# Building a nanobody interface on a RelE/ParE family toxin

The target is a type II toxin-antitoxin system RelE/ParE family toxin from Cryobacterium, and the binder is a nanobody.

Target sequence: MSFTLLLTREAASGLSILETKPQLVGRLKRVRTALGRLQLNPDDPALRSHKYVSLAGKKGEAVWDSYIEHRTPTAGRIYWHYGPGLDRITVVIITPHP

Starting nanobody sequence: QVQLVESGGGSVQAGGSLRLSCAASGTVSSIEEMGWFRQAPGKEREGVAALYRDTGDTYYADSVKGRFTVSLDNAKNTVYLQMNSLKPEDTALYYCAARLNSRSSGPGRPQSIYWGQGTQVTVSA

Predicted structure:
């Protein structure tokens, strides 16, 4: 099953900054690849998704932490939760903030 | 572990109504979100309606807003889909589905969605 990705204001802002700065094109590509993996399979081994207990969604949703690129820790993380809607994922934050 | 058993499918004419039921059993306290998908022939499975068990907050696909209502009877652990003003386009196999919270589905892996067997809804012109 493929998910519809929803972005919070923070996540959308971070992605927008990546999209407007040419020096960040390499990072933007990695972020887009990771978001595509998340959309197709949140359990994709490349994401190394794991529960992130220090954050919850607005409705108490469990938040997950996924690598943008698991061999490049400085490439950052995607924090996300399932829902609202069983075929939807909310991207909460993409780190580090550009 | 959760088991989901659907009922209430059938055939109706356009403009008619049906009510689907989905009884949940097993570790039902672990369910975070429950709801309904559908799959029409030749199409991908799509989310129809869902609700959060603890808060009652609901979600509806745009194609069903105002016509379908999802609800939960916590005492019976049963989710319902009231389908009004049915159209031929609503013809599909309807699935109950539940997502468990991560505490209940194990320590670290996503994809804790449980599915019912499906119940057919057929709407004739």
């Amino acid at each position: 099953m493929s998910f519809t990705l929803l972005l919070t204001r923070e996540a959308a802002s971070g992605l927008s900054i990546l999209e407007t700065k040419p020096q960040l094109v390499g990072r933007l590509k990695r972020v887009r690849t990771a978001l595509g993996r998340l959309q197709l399979n949140p359990d994709d081994p490349a994401l190394r998704s794991h529960k992130y207990v220090s954050l919850a969604g607005k409705k108490g949703e469990a938040v997950w932490d996924s690598y943008i690129e698991h061999r490049t820790p400085t490439a950052g993380r995607i924090y996300w939760h399932y829902g609202p809607g069983l075929d939807r994922i909310t991207v909460v934050i993409i780190t580090p903030h550009p | 572990q959760v088991q989901l058993v659907e009922s209430g499918g059938g055939s109706v004419q356009a403009g008619g109504s049906l009510r689907l039921s989905c009884a949940a059993s097993g570790t039902v306290s672990s369910i975070e979100e429950m709801g309904w998908f559908r799959q029409a022939p030749g199409k991908e499975r799509e989310g129809v309606a869902a609700l959060y068990r603890d808060t009652g907050d609901t979600y509806y696909a745009d194609s069903v807003k105002g016509r379908f209502t999802v609800s939960l009877d916590n005492a019976k652990n049963t989710v319902y889909l009231q389908m009004n003003s049915l159209k031929p386009e609503d013809t599909a196999l309807y699935y109950c589905a539940a997502r468990l919270n991560s505490r209940s589905s194990g320590p670290g892996r996503p994809q804790s969605i449980y599915w019912g067997q499906g119940t057919q809804v057929t709407v004739s012109a």

Every structure, contact and binding effect described here was computed, not measured in a laboratory.

## 1. G35F and S102E

The first mutant carried two replacements in the starting nanobody, G35F in CDR1 and S102E in CDR3. Predicted affinity decreased sharply, so the starting design remained the incumbent. Before the change, G35 only grazed the target's L86, while S102 lay against the target's W64. The model could not place the mutant reliably, so no new contacts can be read. One possible reason is size: both new side chains are much larger than the ones they replaced.

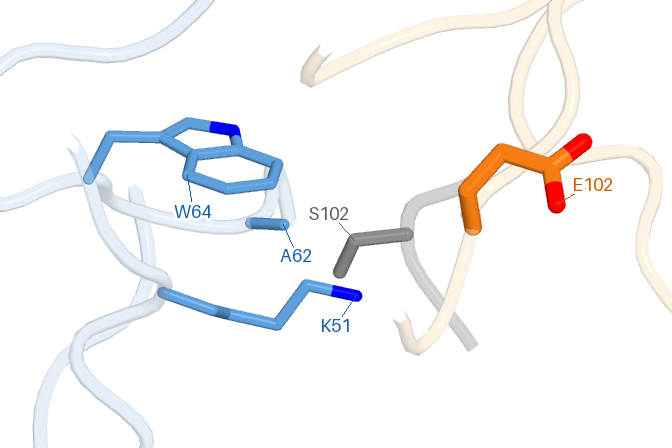
S102E near target residues K51, A62 and W64, with the old side chain in gray, the new one in orange and the target in blue. In every panel, a dashed line is a polar contact in that particular model; the text counts only contacts that most of the models share.

## 2. R99I and G108D

Both replacements, R99I and G108D, fell in CDR3. Together they were predicted to be strongly deleterious, and the incumbent stayed as it was. In the incumbent, R99 rested on the target's Y82, and G108 lightly met S49, H50 and W64. The mutant's binding pose was too uncertain to show what replaced those contacts. Isoleucine is shorter than arginine and uncharged, which may have made it a poorer partner for Y82, but the pair was never separated.

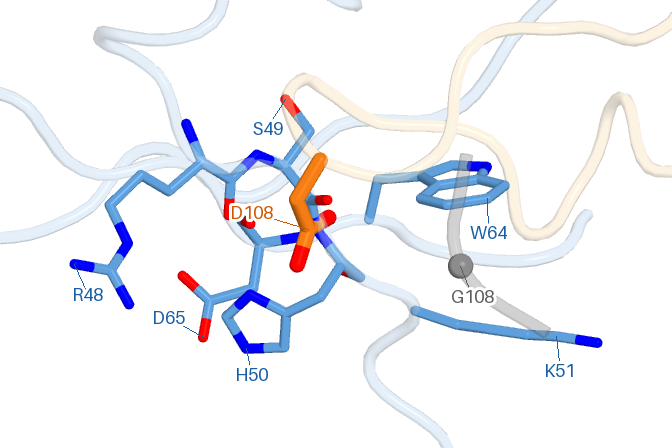
G108D laid onto the earlier design's pose, near target residues S49, H50, K51 and W64.

## 3. Y52W and P110T

This mutant combined Y52W in CDR2 with P110T in CDR3. The predicted effect was positive, and both replacements were carried forward in a new incumbent. At position 52, contact shrank: Y52 had touched the target's K59, E61 and P84 and hydrogen-bonded to E61, whereas W52 kept only packing against E61. At position 110, proline had nestled among P42, D43, S49, W64, W80 and Y82. Threonine kept the contacts with D43 and the three aromatics, and added side-chain hydrogen bonds to D43 and Y82 plus a backbone one to D43. Those polar links probably helped, since proline's side chain cannot form them.

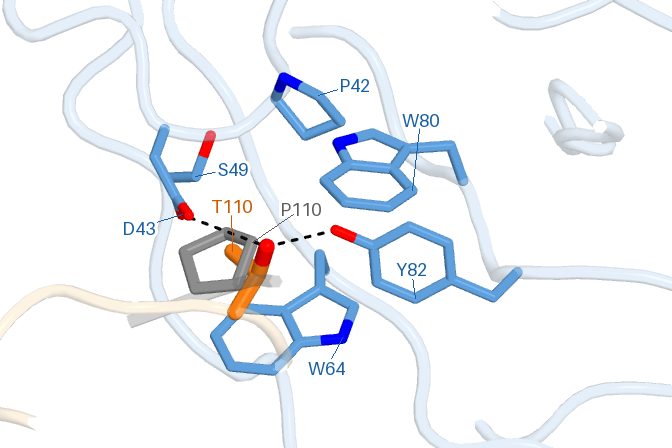
P110T among target residues P42, D43, S49, W64, W80 and Y82.

## 4. G108E and R109H

Here two CDR3 neighbors changed, G108E and R109H. The pair was predicted to destabilize the complex strongly, so neither replacement was kept. R109 had formed a salt bridge with the target's D43; H109 made only slight contact with D43 and W64. E108 found no lasting partner. Nearby, S102 still hydrogen-bonded to the target's K51, but through its backbone instead of its side chain. Histidine is shorter than arginine and mostly uncharged at neutral pH, so it was probably a weaker match for the acidic D43.

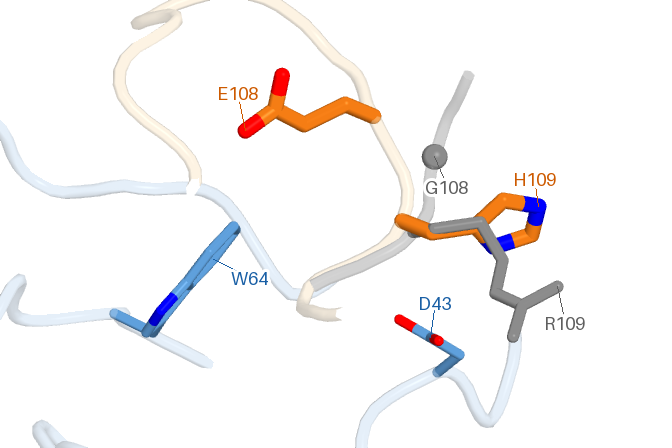
R109H and G108E near target residues D43 and W64.

## 5. E33T and Q111G

The next mutant paired E33T in CDR1 with Q111G in CDR3. Its predicted effect was strongly negative, and the incumbent held. The side chain of E33 had hydrogen-bonded to the backbone of the target's G85 while also touching L86, and Q111 had lain against Y82. With the replacements in place, the model settled on no trustworthy arrangement. Both new residues are smaller, so a loss of reach is a reasonable guess, though the share owed to each is unknown.

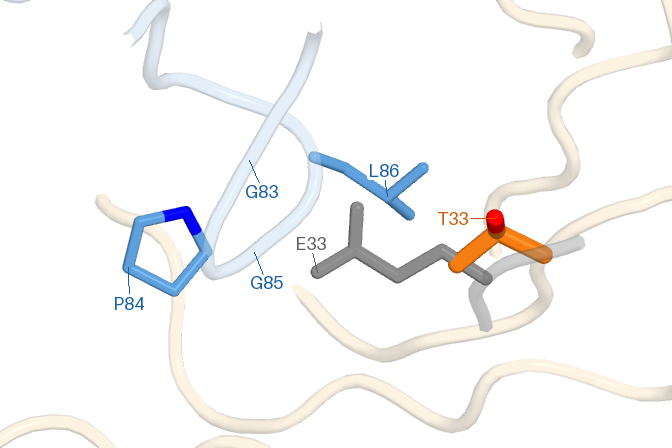
E33T near target residues G83, P84, G85 and L86.

## 6. A97S and R109F

A97S and R109F, both in CDR3, were tested together. Predicted affinity decreased by a large margin, leaving the incumbent in place. A97 had made only slight contact with the target's L86, while R109 held its salt bridge with D43. The new interface could not be modeled with confidence. Phenylalanine has no charge to offer D43, which may account for much of the loss; A97S cannot be cleared, because it was not tried alone.

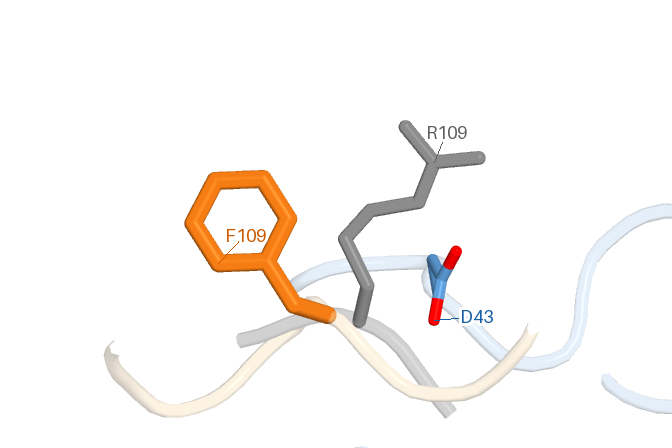
R109F near target residue D43.

## 7. D57F and R109H

This mutant joined D57F in CDR2 to R109H in CDR3. It was predicted to be strongly deleterious and was set aside. D57 had formed a salt bridge with the target's K59. F57 still touched K59, and P84 as well, but without any charge pairing. H109 kept a backbone hydrogen bond to D43 and lost the salt bridge there. New contacts from S102 and S105 to K51, and from P107 to R48, did not make up the difference. The likeliest reason is the loss of two opposite-charge pairs at once.

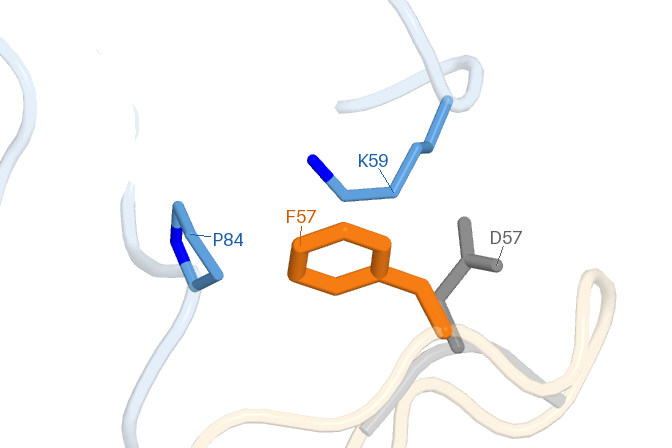
D57F near target residues K59 and P84.

## 8. T55V and T110R

T55V in CDR2 and T110R in CDR3 made up the next mutant. The complex was predicted to be strongly destabilized, and the incumbent was retained. T55 had only brushed the target's K59. T110, by contrast, was hydrogen-bonded to D43 and Y82 and surrounded by W64, W80 and Y82. No dependable pose emerged for the mutant. Arginine is far larger than threonine, so it may not have fitted that site, even with the acidic D43 close by.

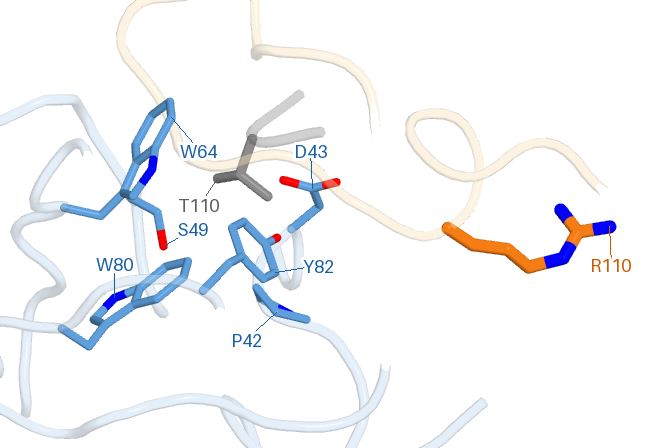
T110R laid onto the earlier design's pose, near target residues D43, W64, W80 and Y82.

## 9. M34I and S104G

The replacements were M34I in CDR1 and S104G in CDR3. Predicted affinity decreased sharply, and the incumbent did not change. Position 34 met the target's L86 only lightly both before and after, and position 104 had no lasting contact in either case. The differences lay elsewhere: A50 no longer touched L86, S102 lost its hydrogen bond to K51, and R109 lost its salt bridge with D43, while P107 gained contact with P42, D43 and S49. The contacts at the replaced positions do not explain so large a drop.

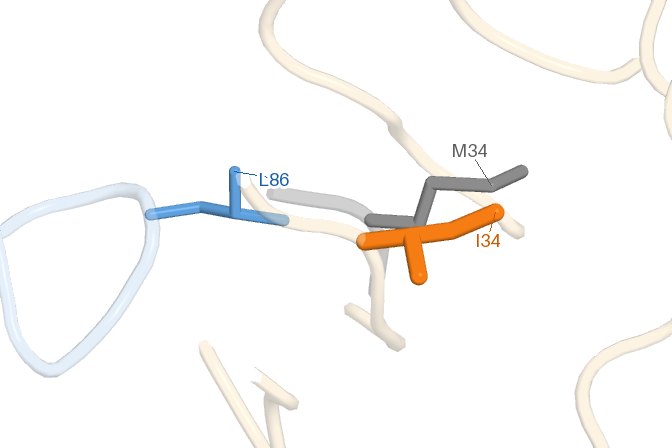
M34I near target residue L86.

## 10. W52Y and P107S

W52Y returned position 52 in CDR2 to its original tyrosine, and P107S changed CDR3. The pair was predicted to be beneficial, and both replacements entered the new incumbent. W52 had touched only E61; Y52 regained K59, E61 and P84 along with a hydrogen bond to E61. S107 met S49 only slightly, where P107 had found no steady partner. Tyrosine's hydroxyl group, which can hydrogen-bond to the acidic E61, is a plausible source of the gain. The improvement came even though S102 lost its hydrogen bond to K51 and R109 its salt bridge with D43, so neither link was indispensable.

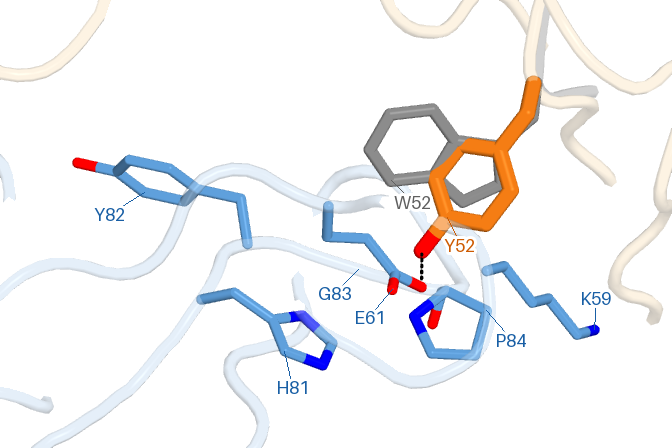
W52Y near target residues K59, E61, Y82 and P84.

## 11. T110G and Q111L

Two adjacent CDR3 residues changed, T110G and Q111L. The predicted effect was negative, though less severe than in many earlier mutants, and the incumbent stood. G110 kept the backbone hydrogen bond to D43 but lost threonine's side-chain hydrogen bonds and its packing against W64, W80 and Y82. L111 touched F3 as well as Y82 and gained a backbone hydrogen bond to D43, and Y52 gained a hydrogen bond to the backbone of Y82. These gains apparently did not repay the loss of threonine's side chain, which glycine lacks.

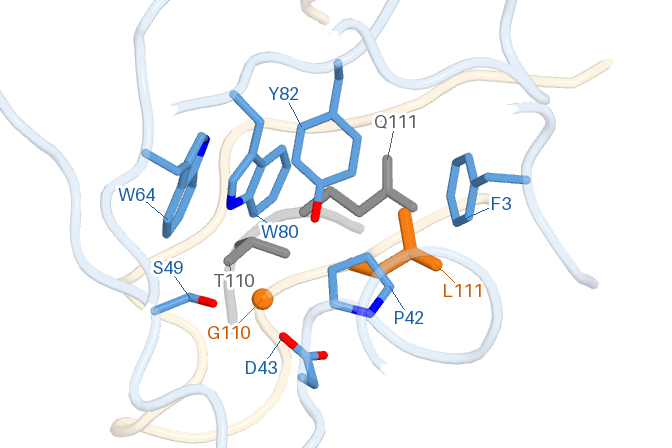
T110G and Q111L near target residues F3, D43, W64, W80 and Y82.

## 12. Q111L and S112P

Q111L appeared again, this time beside S112P in CDR3. The pair was predicted to be strongly deleterious, so the incumbent kept Q111 and S112. Q111 had rested on the target's Y82, but L111 now made only a glancing contact with W64. Position 112 had no steady contact before or after, and S102 lost its packing against W64. The weaker hold on these two aromatics may underlie the result, but the contacts do not show which replacement caused it.

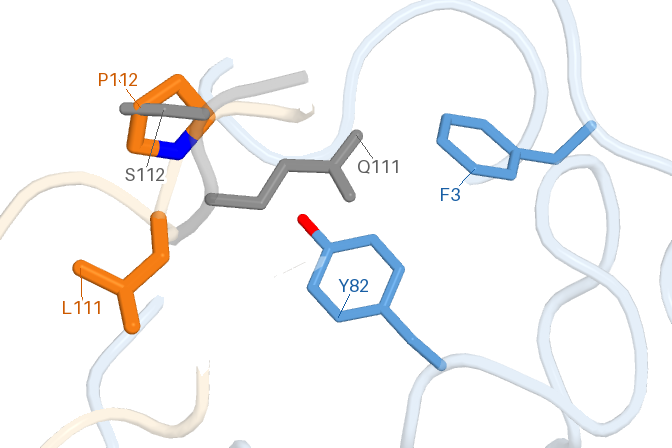
Q111L and S112P near target residues F3 and Y82.

## 13. E32R and S112P

S112P was tried once more, now with E32R in CDR1. Predicted affinity increased, and both replacements were carried forward. E32 had made no lasting contact; the side chain of R32 hydrogen-bonded to the backbone of the target's K59. P112 still touched nothing steadily. Elsewhere, R99 gained contact with F3 and a hydrogen bond to the backbone of L86, and S102 regained its hydrogen bond to K51. Arginine's long side chain, rich in hydrogen-bonding groups, probably contributed, although S112P may have played a part too.

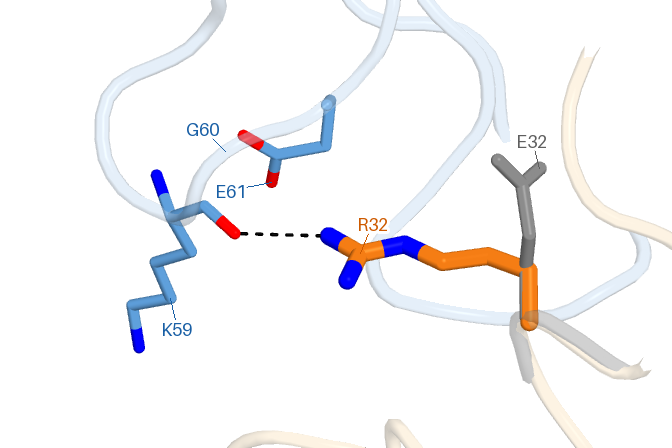
E32R near target residues K59, G60 and E61.

## 14. T110L and Q111V

T110L and Q111V altered the same CDR3 pair as before. The mutant was predicted to destabilize the complex strongly and was not adopted. L110 touched P42, D43, W64, W80 and Y82, yet all of threonine's hydrogen bonds were gone. In the incumbent, Q111 hydrogen-bonded to W64 and lay against W64 and Y82; V111 had no steady contact. R99 also lost F3, and S102 lost K51, while E33 and I113 picked up L86 and M1. The likely reason is that two nonpolar side chains could not replace the lost hydrogen bonds.

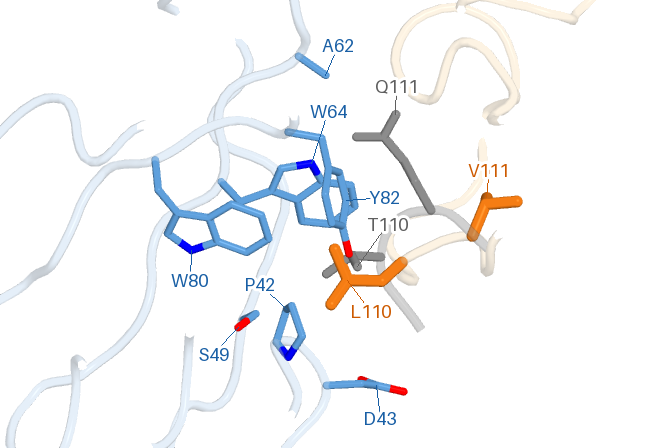
T110L and Q111V near target residues P42, D43, W64, W80 and Y82.

## 15. R109F and T110I

This mutant placed R109F next to T110I in CDR3. The predicted effect was strongly negative, and the incumbent was unchanged. By this stage R109 only skimmed D43 and W64, whereas T110 still held its hydrogen bonds to D43 and Y82. The model gave no reliable view of the new contacts. Isoleucine's side chain cannot hydrogen-bond, which may explain part of the loss.

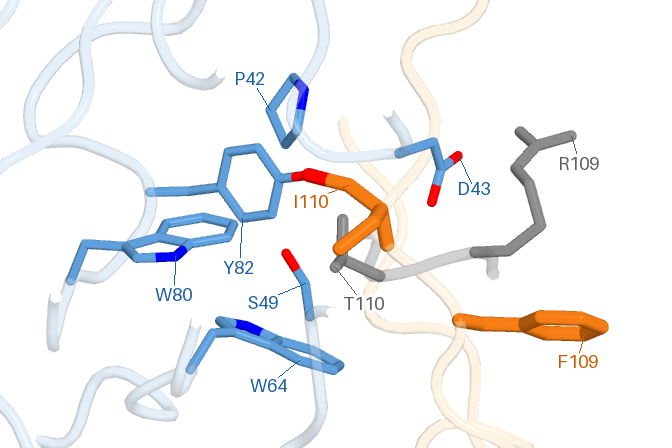
T110I and R109F near target residues D43, W64, W80 and Y82.

## 16. Y52V and Y59R

Both replacements, Y52V and Y59R, lay in CDR2. Together they were predicted to be strongly deleterious, and the incumbent kept its two tyrosines. Y52 had touched K59, E61 and P84 and hydrogen-bonded to E61; Y59 had rested on P84, G85 and R88. The mutant's pose was left unresolved. An arginine at position 59 would bring a positive charge toward the target's own R88, a probable source of repulsion.

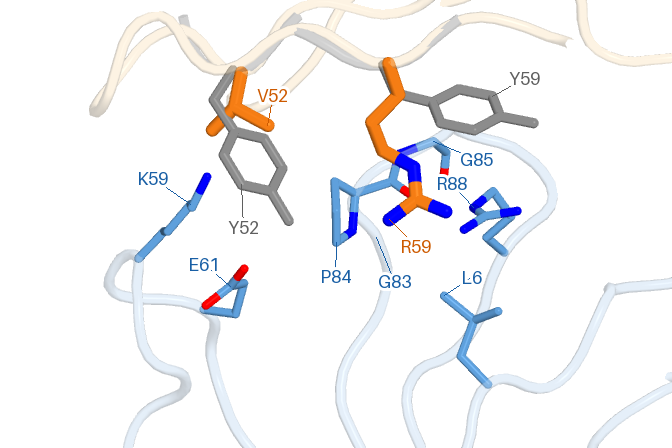
Y59R and Y52V laid onto the earlier design's pose, near target residues K59, E61, P84, G85 and R88.

## 17. D57E and R99Y

D57E in CDR2 was combined with R99Y in CDR3. Predicted affinity decreased sharply, and the incumbent was retained. D57 had formed its salt bridge with K59, while R99 touched F3 and Y82 and hydrogen-bonded to the backbone of L86. The replacement contacts could not be modeled with confidence. Glutamate keeps the negative charge, so lost charge cannot be the problem at position 57; tyrosine's lack of arginine's charge and reach at position 99 is one possible cause.

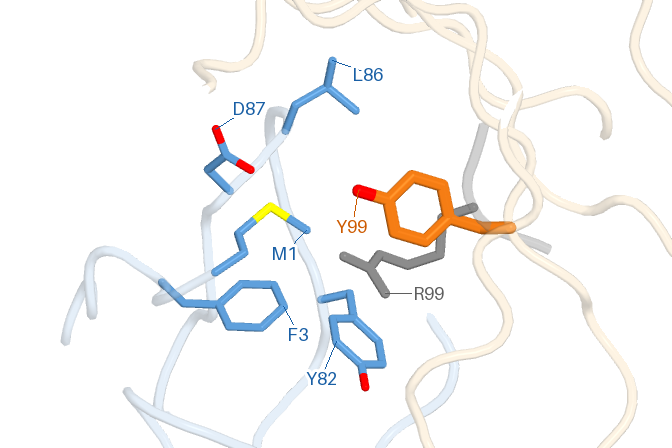
R99Y near target residues F3, Y82, L86 and D87.

## The best design and what this target wants

The overall best was the mutant that introduced E32R and S112P. It differs from the starting nanobody by E32R, P107S, P110T and S112P, and its predicted affinity is far higher.

Final nanobody sequence: QVQLVESGGGSVQAGGSLRLSCAASGTVSSIREMGWFRQAPGKEREGVAALYRDTGDTYYADSVKGRFTVSLDNAKNTVYLQMNSLKPEDTALYYCAARLNSRSSGSGRTQPIYWGQGTQVTVSA

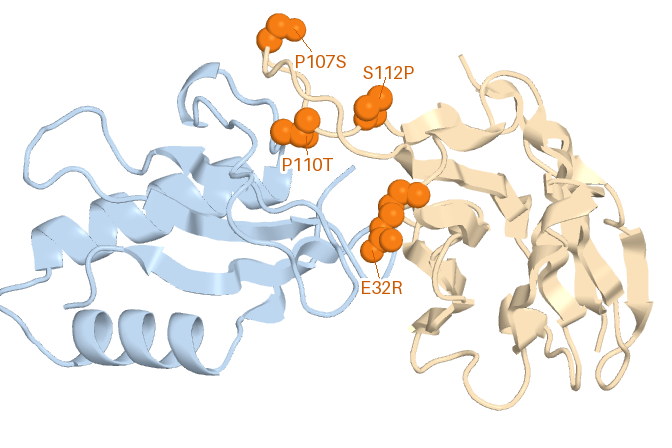
The whole final complex, with the target in pale blue, the binder in pale orange and the side chains that differ from the start as orange spheres.

The predictions favor a binder that meets this toxin with polar and aromatic side chains matched to their surroundings. Position 110 gives the clearest lesson. It sits by D43, W64, W80 and Y82, and favors threonine, which is small enough to fit and able to hydrogen-bond. Glycine, leucine, isoleucine and arginine all appeared in losing pairs there. Beside it, glutamine at 111 was favored over leucine, valine and glycine.

In CDR2, position 52 suits an aromatic residue, with tyrosine making fuller contact than tryptophan around K59, E61 and P84. Aspartate at 57 pairs with K59, and tyrosine at 59 covers P84, G85 and R88. In CDR1, glutamate at 33 reaches the backbone of G85, and arginine at 32 reaches that of K59. Arginine at 99 serves F3, Y82 and L86.

What to avoid is less certain, because every mutant combined two replacements. Still, acidic residues at 108 and the loss of arginine at 109 appeared only in strongly negative pairs, even though the salt bridge from R109 to D43 proved dispensable. The safest course is to preserve these contacts and test new replacements singly.